Biochemist: A glutamate ringed by antibody side chains stands out on our target, a DUF1798 family protein from Bacillaceae.

The target: MEKYSDVMKQSSALLETVDEGLQHMQTLLKHGKYEATISLFEDIVQAFSTIEKSVLNLPEELLTDDIQSLTGKVRNALDSVVDAYEANRYGSVRELLQFTLLPVYRKWAKELNRTFTLYVVS

The starting antibody Fv: VH: QVQLVQSGAEVKKPGASVKVSCKASGYTLTRSYFHWVRQAPGQGLEWMGRISLEEDVPKYAPRLQDRVTMTRDTSTSTVYMELSSLRSEDTAVYYCARQEHEDSPDDESSFYWGQGTTVTVSS VL: DVVMTQSPLSLPVTLGQPASISCKSSQSFLLTSISKRINWFQQRPGQSPRRLIYKAANRDSGVPDRFSGSGSGTDFTLKISRVEAEDVGVYYCMQFVLLTLTFGQGTRLEIK

Backbone model:
Amino acid sequence: MEKYSDVMKQSSALLETVDEGLQHMQTLLKHGKYEATISLFEDIVQAFSTIEKSVLNLPEELLTDDIQSLTGKVRNALDSVVDAYEANRYGSVRELLQFTLLPVYRKWAKELNRTFTLYVVS
Amino acid sequence: QVQLVQSGAEVKKPGASVKVSCKASGYTLTRSYFHWVRQAPGQGLEWMGRISLEEDVPKYAPRLQDRVTMTRDTSTSTVYMELSSLRSEDTAVYYCARQEHEDSPDDESSFYWGQGTTVTVSS
Amino acid sequence: DVVMTQSPLSLPVTLGQPASISCKSSQSFLLTSISKRINWFQQRPGQSPRRLIYKAANRDSGVPDRFSGSGSGTDFTLKISRVEAEDVGVYYCMQFVLLTLTFGQGTRLEIK
Repeated sequence: MEKYSDVMKQSSALLETVDEGLQHMQTLLKHGKYEATISLFEDIVQAFSTIEKSVLNLPEELLTDDIQSLTGKVRNALDSVVDAYEANRYGSVRELLQFTLLPVYRKWAKELNRTFTLYVVS
Repeated sequence: QVQLVQSGAEVKKPGASVKVSCKASGYTLTRSYFHWVRQAPGQGLEWMGRISLEEDVPKYAPRLQDRVTMTRDTSTSTVYMELSSLRSEDTAVYYCARQEHEDSPDDESSFYWGQGTTVTVSS
Repeated sequence: DVVMTQSPLSLPVTLGQPASISCKSSQSFLLTSISKRINWFQQRPGQSPRRLIYKAANRDSGVPDRFSGSGSGTDFTLKISRVEAEDVGVYYCMQFVLLTLTFGQGTRLEIK
């Protein structure tokens, strides 16, 4: 149990960093700095993959249906943003970020942080 | 249809630099990405990086990032790749490549390649 | 970093017989599916590459019906149902993610 505490704290910090990155990405897109967001988004995808792997290594009782469902929704939203970048659809990237990715990411991050807090504090 | 026309063959000595151009002609989208890919004799394809005409935010392959610079000239729809501190291992055909414009359905898109530019590095 | 691994690297085939080329991606969990991002290219001797297949299974314009692509997860296959003389060349799989291209090592197809 103690061995998961460090991983959860590191993942929680990374979740906050990703949220800040998504907000920065949103600001850049509003100012027409589309290509400047691609490297930032690559880092976000890598960070998601890291957190997802850490979540899959948690005890099964912590992998609720809600966490698994939200993880899938974040992955699908990230994939849709990738498709929009590759199709060069600037308006779609901005809309997907604002109305799909950021909302589902925040739900996912909130649920993970709630689970980590209950586990670490208890 | 997009055509990609590259500059001519180059012969260089070790330690020099080479700059290869790729001019896009025909129908082009406002926001377009160009890739540079090289192929040493008898070897496979190696991605070097990408750039667009719209913003000066290139991305380079980590293996080459210290020696490669990509630039563009929007007025002529031309992208450039410059490789510095040349070595004999940099002898290759250098290709530019681009995916078709974004107004087409994804199922009908094409991937365009330039004709290639032979760069020979010999001592 | 993504690595695309092809097998075989050399493929001698008798005219009129089928050929099959395998490609594996080192990244299986980054996104929901990488099949949308898998491309196959043909490079005939002395020519620039030409795309055959995009999104793992879609033939590009002008590509003969004898070429087909398939696969899921991290494992993908290019098949030629009946090899013709003009099919001689090197075949590459490529993963295309966030405008980054990663090529396999190539498979040299030869008529024996």

Structural biologist: That is Glu35, in a largely helical, acidic site. Binder residues carry HC or LC, for heavy or light chain, each numbered sequentially; unlabelled residues are the target's. All structures and binding changes here are computed predictions, not observations.

Biochemist: Does combining HC threonine 30 to asparagine, LC leucine 31 to isoleucine and LC arginine 37 to leucine give a stronger binder?

Structural biologist: No, it is predicted weaker, with no reliable pose. HC Thr30 has no steady contact to lose, but in CDR-L1, LC Leu31 rests against Asp79 and Val82, and LC Arg37 forms salt bridges with Asp79 and Asp83. Losing that charge may matter. The start remains our template, the best design so far.

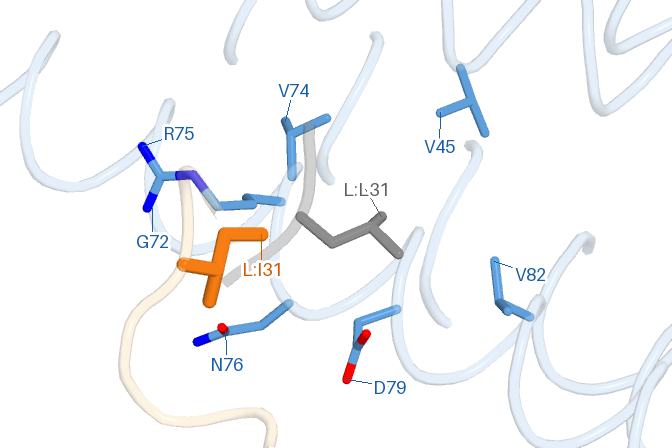
LC leucine 31 (gray) to isoleucine (orange), overlaid on the template's pose, with target Asp79 and Val82 in blue. In every panel, a dashed line is a polar contact in that particular model; the text counts only contacts that most of the models share.

Biochemist: Do HC arginine 31 to tyrosine, LC leucine 30 to tyrosine and LC arginine 37 to leucine weaken binding?

Structural biologist: Yes, in the prediction, and placement becomes uncertain. LC Leu30 lacks a steady partner, but both arginines pair with acids, HC Arg31 reaching Glu35 from CDR-H1. Neutral replacements cannot do that.

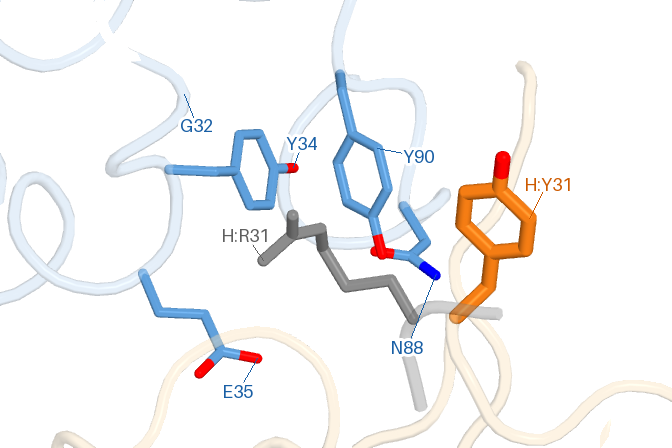
HC arginine 31 to tyrosine, overlaid on the template's pose near target Glu35, Asn88 and Tyr90.

Biochemist: Should HC arginine 31 to valine be avoided?

Structural biologist: Yes, predicted binding drops, and no convincing pose emerges. Besides pairing with Glu35, the arginine lies against Asn88 and Tyr90. Short, uncharged valine probably fills neither role.

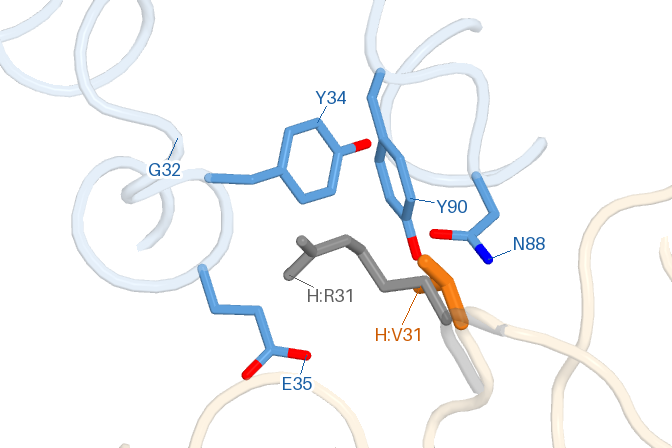
HC arginine 31 to valine, overlaid on the template's pose near target Glu35, Asn88 and Tyr90.

Biochemist: Summarise the binding consequence of LC serine 33 to asparagine.

Structural biologist: Enhanced predicted binding, so this becomes the template. Neither CDR-L1 residue steadily touches the target, and LC Lys36 loses its Asp79 salt bridge, so the contacts don't explain the gain.

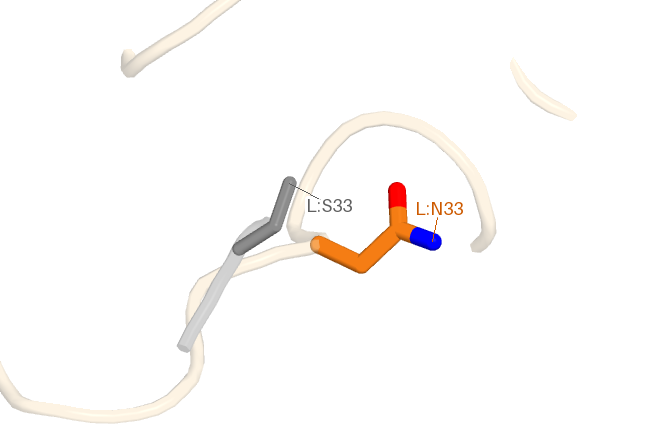
LC serine 33 to asparagine, with no target residue close enough to draw.

Biochemist: What is the net effect of HC glutamate 55 to aspartate, LC phenylalanine 96 to leucine and LC leucine 99 to isoleucine?

Structural biologist: A large predicted loss, without a dependable pose. In CDR-H2, HC Glu55 hydrogen-bonds to the backbone of Tyr34 and Glu35, which shorter aspartate may not reach. The original CDR-L3 residues only graze the target, though their replacements could contribute.

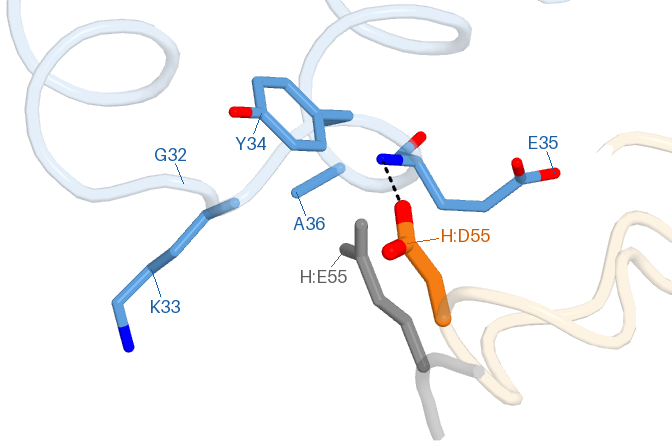
HC glutamate 55 to aspartate, near target Tyr34 and Glu35.

Biochemist: Is the variant with HC tyrosine 33 to tryptophan, LC phenylalanine 29 to histidine and LC leucine 30 to tryptophan stronger?

Structural biologist: Yes, predicted stronger, and all three carry forward. LC Trp30 extends leucine's Val45 contact across Phe48, Leu78 and Val82. HC Trp33 gives up hydrogen bonds to Glu35 and Tyr90 but adds packing against Ile38, while LC His29 has no steady partner. More hydrophobic burial plausibly helps.

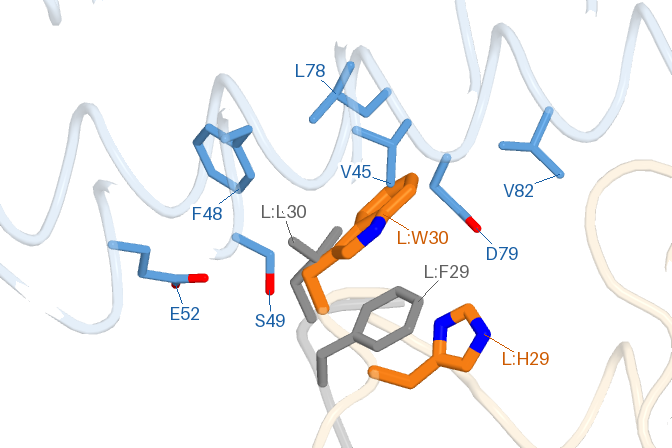
LC leucine 30 to tryptophan and phenylalanine 29 to histidine, near target Val45, Phe48 and Leu78.

Biochemist: Do HC arginine 31 to asparagine and HC glutamate 55 to tyrosine weaken binding?

Structural biologist: Yes, predicted binding falls sharply, leaving no trustworthy pose. The likely cause is losing both the arginine's Glu35 salt bridge and the carboxylate holding the backbone from Tyr34 to Ala36.

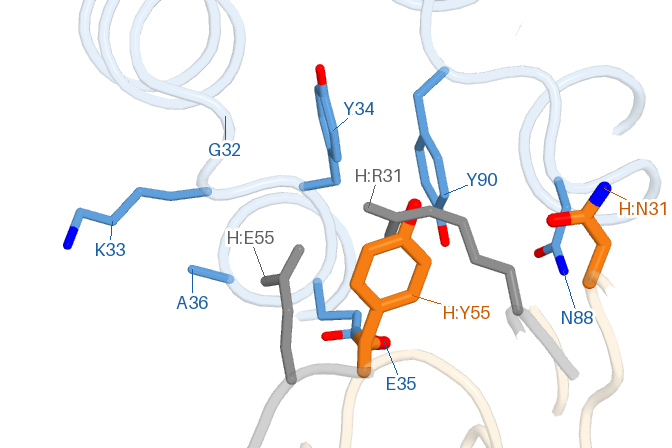
HC glutamate 55 to tyrosine and arginine 31 to asparagine, near target Tyr34, Glu35 and Asn88.

Biochemist: Should combining HC arginine 31 to lysine, HC glutamate 102 to alanine and LC tryptophan 30 to glutamine be avoided?

Structural biologist: Yes, modelled binding drops. HC Lys31 keeps the backbone hydrogen bond to Asn88 but, despite its charge, misses Glu35. LC Gln30 skims the surface where tryptophan packs, and HC Ala102 in CDR-H3 just brushes Arg89. Their effects can't be separated.

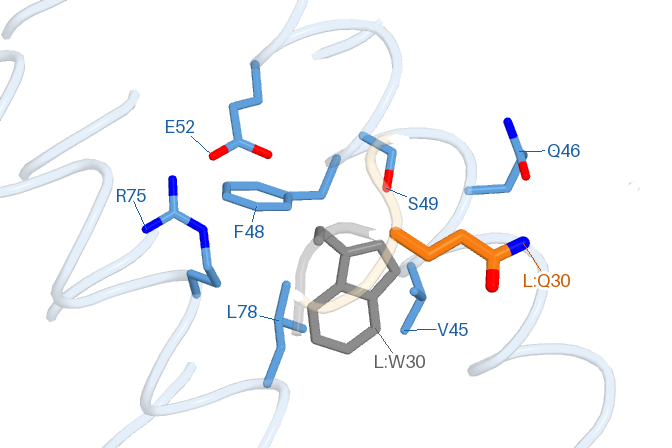
LC tryptophan 30 to glutamine, near target Val45, Phe48 and Leu78.

Biochemist: Summarise what LC arginine 37 to isoleucine does.

Structural biologist: Greatly reduced predicted binding, with no settled pose. This lone mutation removes the salt bridges to Asp79 and Asp83, suggesting that those acids need a long, positive partner.

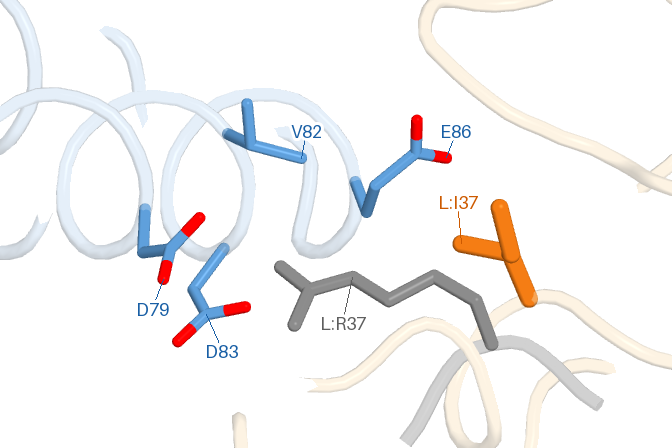
LC arginine 37 to isoleucine, near target Asp79 and Asp83.

Biochemist: What is the net effect of HC glutamate 55 to histidine, HC histidine 101 to threonine and LC valine 97 to asparagine?

Structural biologist: A large computed loss. HC His55 still touches Tyr34 and Glu35 but lacks the backbone hydrogen bonds, and HC Thr101 loses histidine's bond to the Glu86 backbone. LC Asn97 gives up only a faint contact. Salt bridges to Glu35 and Glu42 also disappear, suggesting wider disruption.

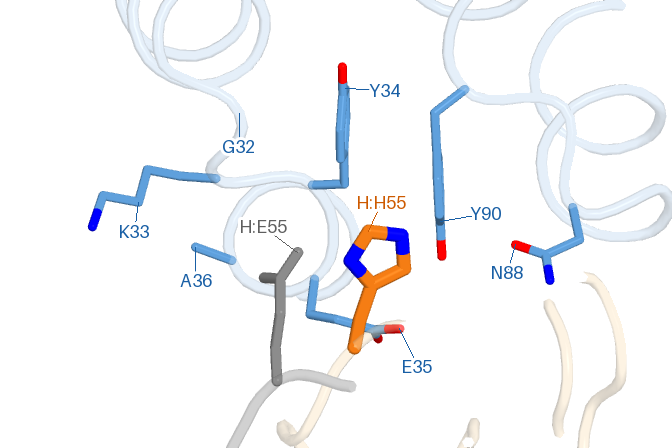
HC glutamate 55 to histidine, near target Tyr34, Glu35 and Tyr90.

Biochemist: Is the variant with HC arginine 50 to tyrosine, HC lysine 59 to tyrosine and LC leucine 99 to isoleucine stronger?

Structural biologist: No, it is predicted far weaker and cannot be placed reliably. Both basic CDR-H2 residues pair with Glu42, whereas LC Leu99 hardly engages, so lost charge is the likelier explanation.

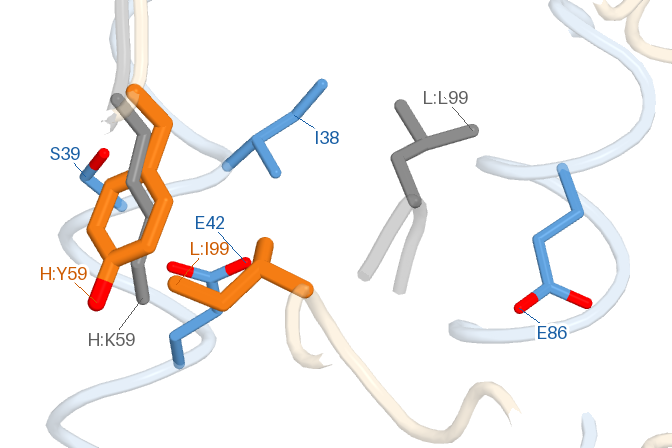
LC leucine 99 to isoleucine and HC lysine 59 to tyrosine, overlaid on the template's pose near target Ile38 and Glu42.

Biochemist: Do LC leucine 31 to threonine and LC threonine 32 to isoleucine weaken binding?

Structural biologist: No, they strengthen predicted binding and join the template. Where leucine only grazes Asp79, LC Thr31 meets Phe48 and hydrogen-bonds to Ser49 and Glu52. LC Ile32 loses threonine's Asp79 bond, and LC Trp30 shifts to Glu52 and Lys53. The new hydroxyl may anchor a rearranged loop.

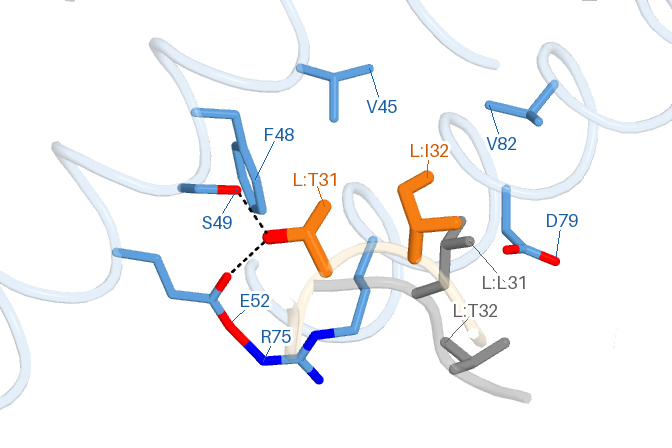
LC leucine 31 to threonine and threonine 32 to isoleucine, near target Phe48, Ser49 and Glu52.

Biochemist: Should combining HC aspartate 107 to proline, LC tryptophan 30 to arginine and LC lysine 36 to glutamine be avoided?

Structural biologist: Yes, expected binding drops steeply. In this template HC Asp107 pairs with Arg89, and LC Lys36 with both Asp79 and Asp83. Those salt bridges vanish along with the tryptophan's packing, and any of these losses could matter.

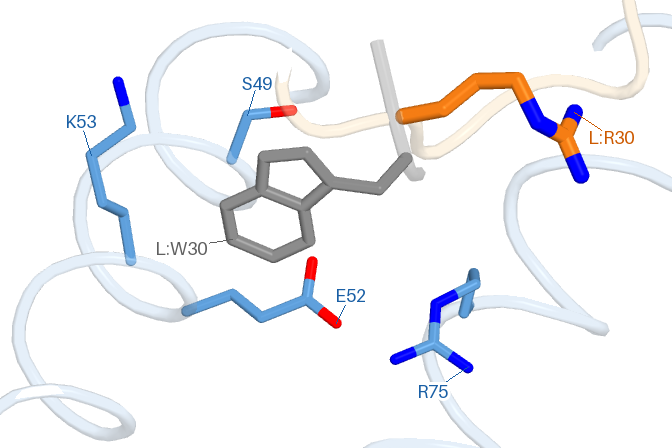
LC tryptophan 30 to arginine, near target Glu52, Lys53 and Arg75.

Biochemist: Summarise the consequence of LC lysine 36 to histidine.

Structural biologist: Much reduced binding is predicted. A hydrogen bond to Asp83 replaces the salt bridges, and LC Trp30 loses its packing. Histidine, shorter and mostly neutral, seems a poor match for the paired aspartates.

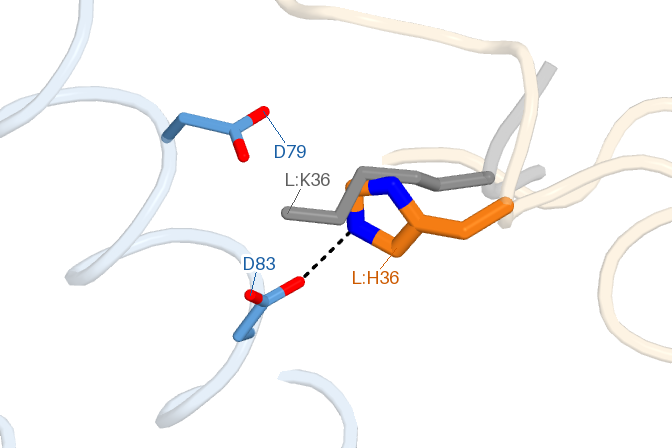
LC lysine 36 to histidine, near target Asp79 and Asp83.

Biochemist: What is the net effect of LC valine 97 to alanine and LC leucine 99 to aspartate?

Structural biologist: A net loss in modelled binding. LC Ala97 stays peripheral, while LC Asp99 meets Ile38 but brings negative charge near Glu42, probably causing repulsion. Heavy-chain hydrogen bonds to Asn88 and Tyr34 also go.

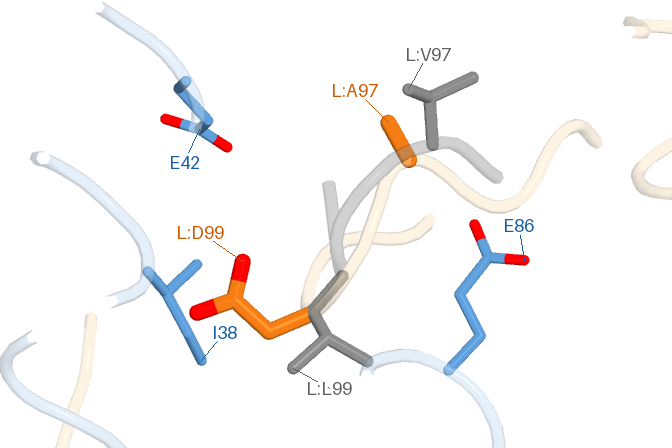
LC leucine 99 to aspartate and valine 97 to alanine, near target Ile38, Glu42 and Glu86.

Biochemist: Is the variant with HC aspartate 103 to proline, LC tryptophan 30 to glutamine and LC leucine 99 to phenylalanine stronger?

Structural biologist: Yes, predicted stronger, making it the template. LC Phe99 sits against Ile38, Tyr85 and Glu86, perhaps filling space that leucine leaves open. LC Gln30 rests on Arg75, HC Pro103 has no steady contact, and HC Arg50 regains its Glu42 salt bridge. Glutamine also appears in a losing variant, and no mutation earns sole credit.

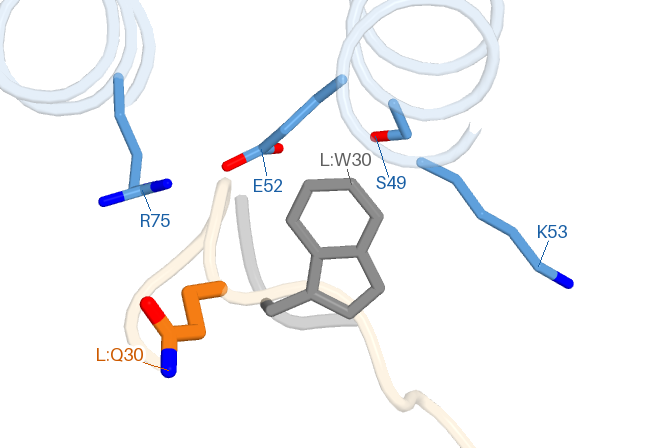
LC tryptophan 30 to glutamine, near target Glu52, Lys53 and Arg75.

Biochemist: Do HC glutamate 55 to threonine and LC leucine 98 to threonine weaken binding?

Structural biologist: Yes, according to the prediction. HC Thr55 touches Tyr90 instead of holding the backbone around Glu35. LC Thr98 keeps Glu42 but loses leucine's contacts with Phe41, Val82 and Tyr85, probably being too small and polar for that patch.

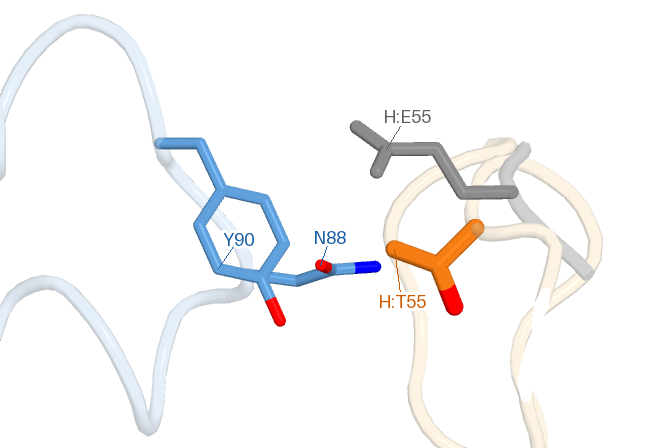
HC glutamate 55 to threonine, with the template overlaid on the variant's pose near target Asn88 and Tyr90.

Biochemist: Which design is best overall?

Structural biologist: The current template, predicted to bind far better than the start, with moderate confidence in its interface. It carries HC Trp33 and Pro103, plus LC His29, Gln30, Thr31, Ile32, Asn33 and Phe99.

Its sequence: VH: QVQLVQSGAEVKKPGASVKVSCKASGYTLTRSWFHWVRQAPGQGLEWMGRISLEEDVPKYAPRLQDRVTMTRDTSTSTVYMELSSLRSEDTAVYYCARQEHEPSPDDESSFYWGQGTTVTVSS VL: DVVMTQSPLSLPVTLGQPASISCKSSQSHQTINISKRINWFQQRPGQSPRRLIYKAANRDSGVPDRFSGSGSGTDFTLKISRVEAEDVGVYYCMQFVLFTLTFGQGTRLEIK

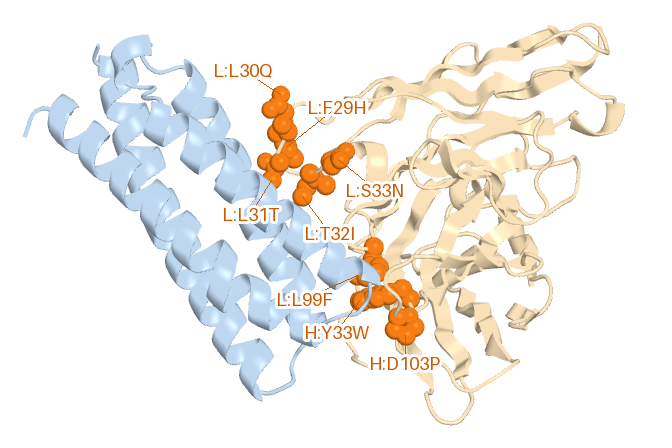
The final complex, target pale blue and binder pale orange, with side chains that differ from the start as orange spheres.

Biochemist: What does this target want from a binder?

Structural biologist: The predictions favor long, positive side chains facing its acids: HC Arg31 at Glu35, and LC Lys36 and LC Arg37 at Asp79 and Asp83. Single mutations support those three, and also LC Asn33, for unclear reasons.

Combined mutations suggest, less firmly, keeping HC Glu55 for backbone hydrogen bonds despite the nearby like charge, and HC Arg50 and HC Lys59 for Glu42. They also favor bulky hydrophobic residues at HC 33, LC 98 and LC 99, and a small hydroxyl at LC 31. Avoid neutralising the basic anchors, replacing HC Glu55, or putting an acid beside Glu42.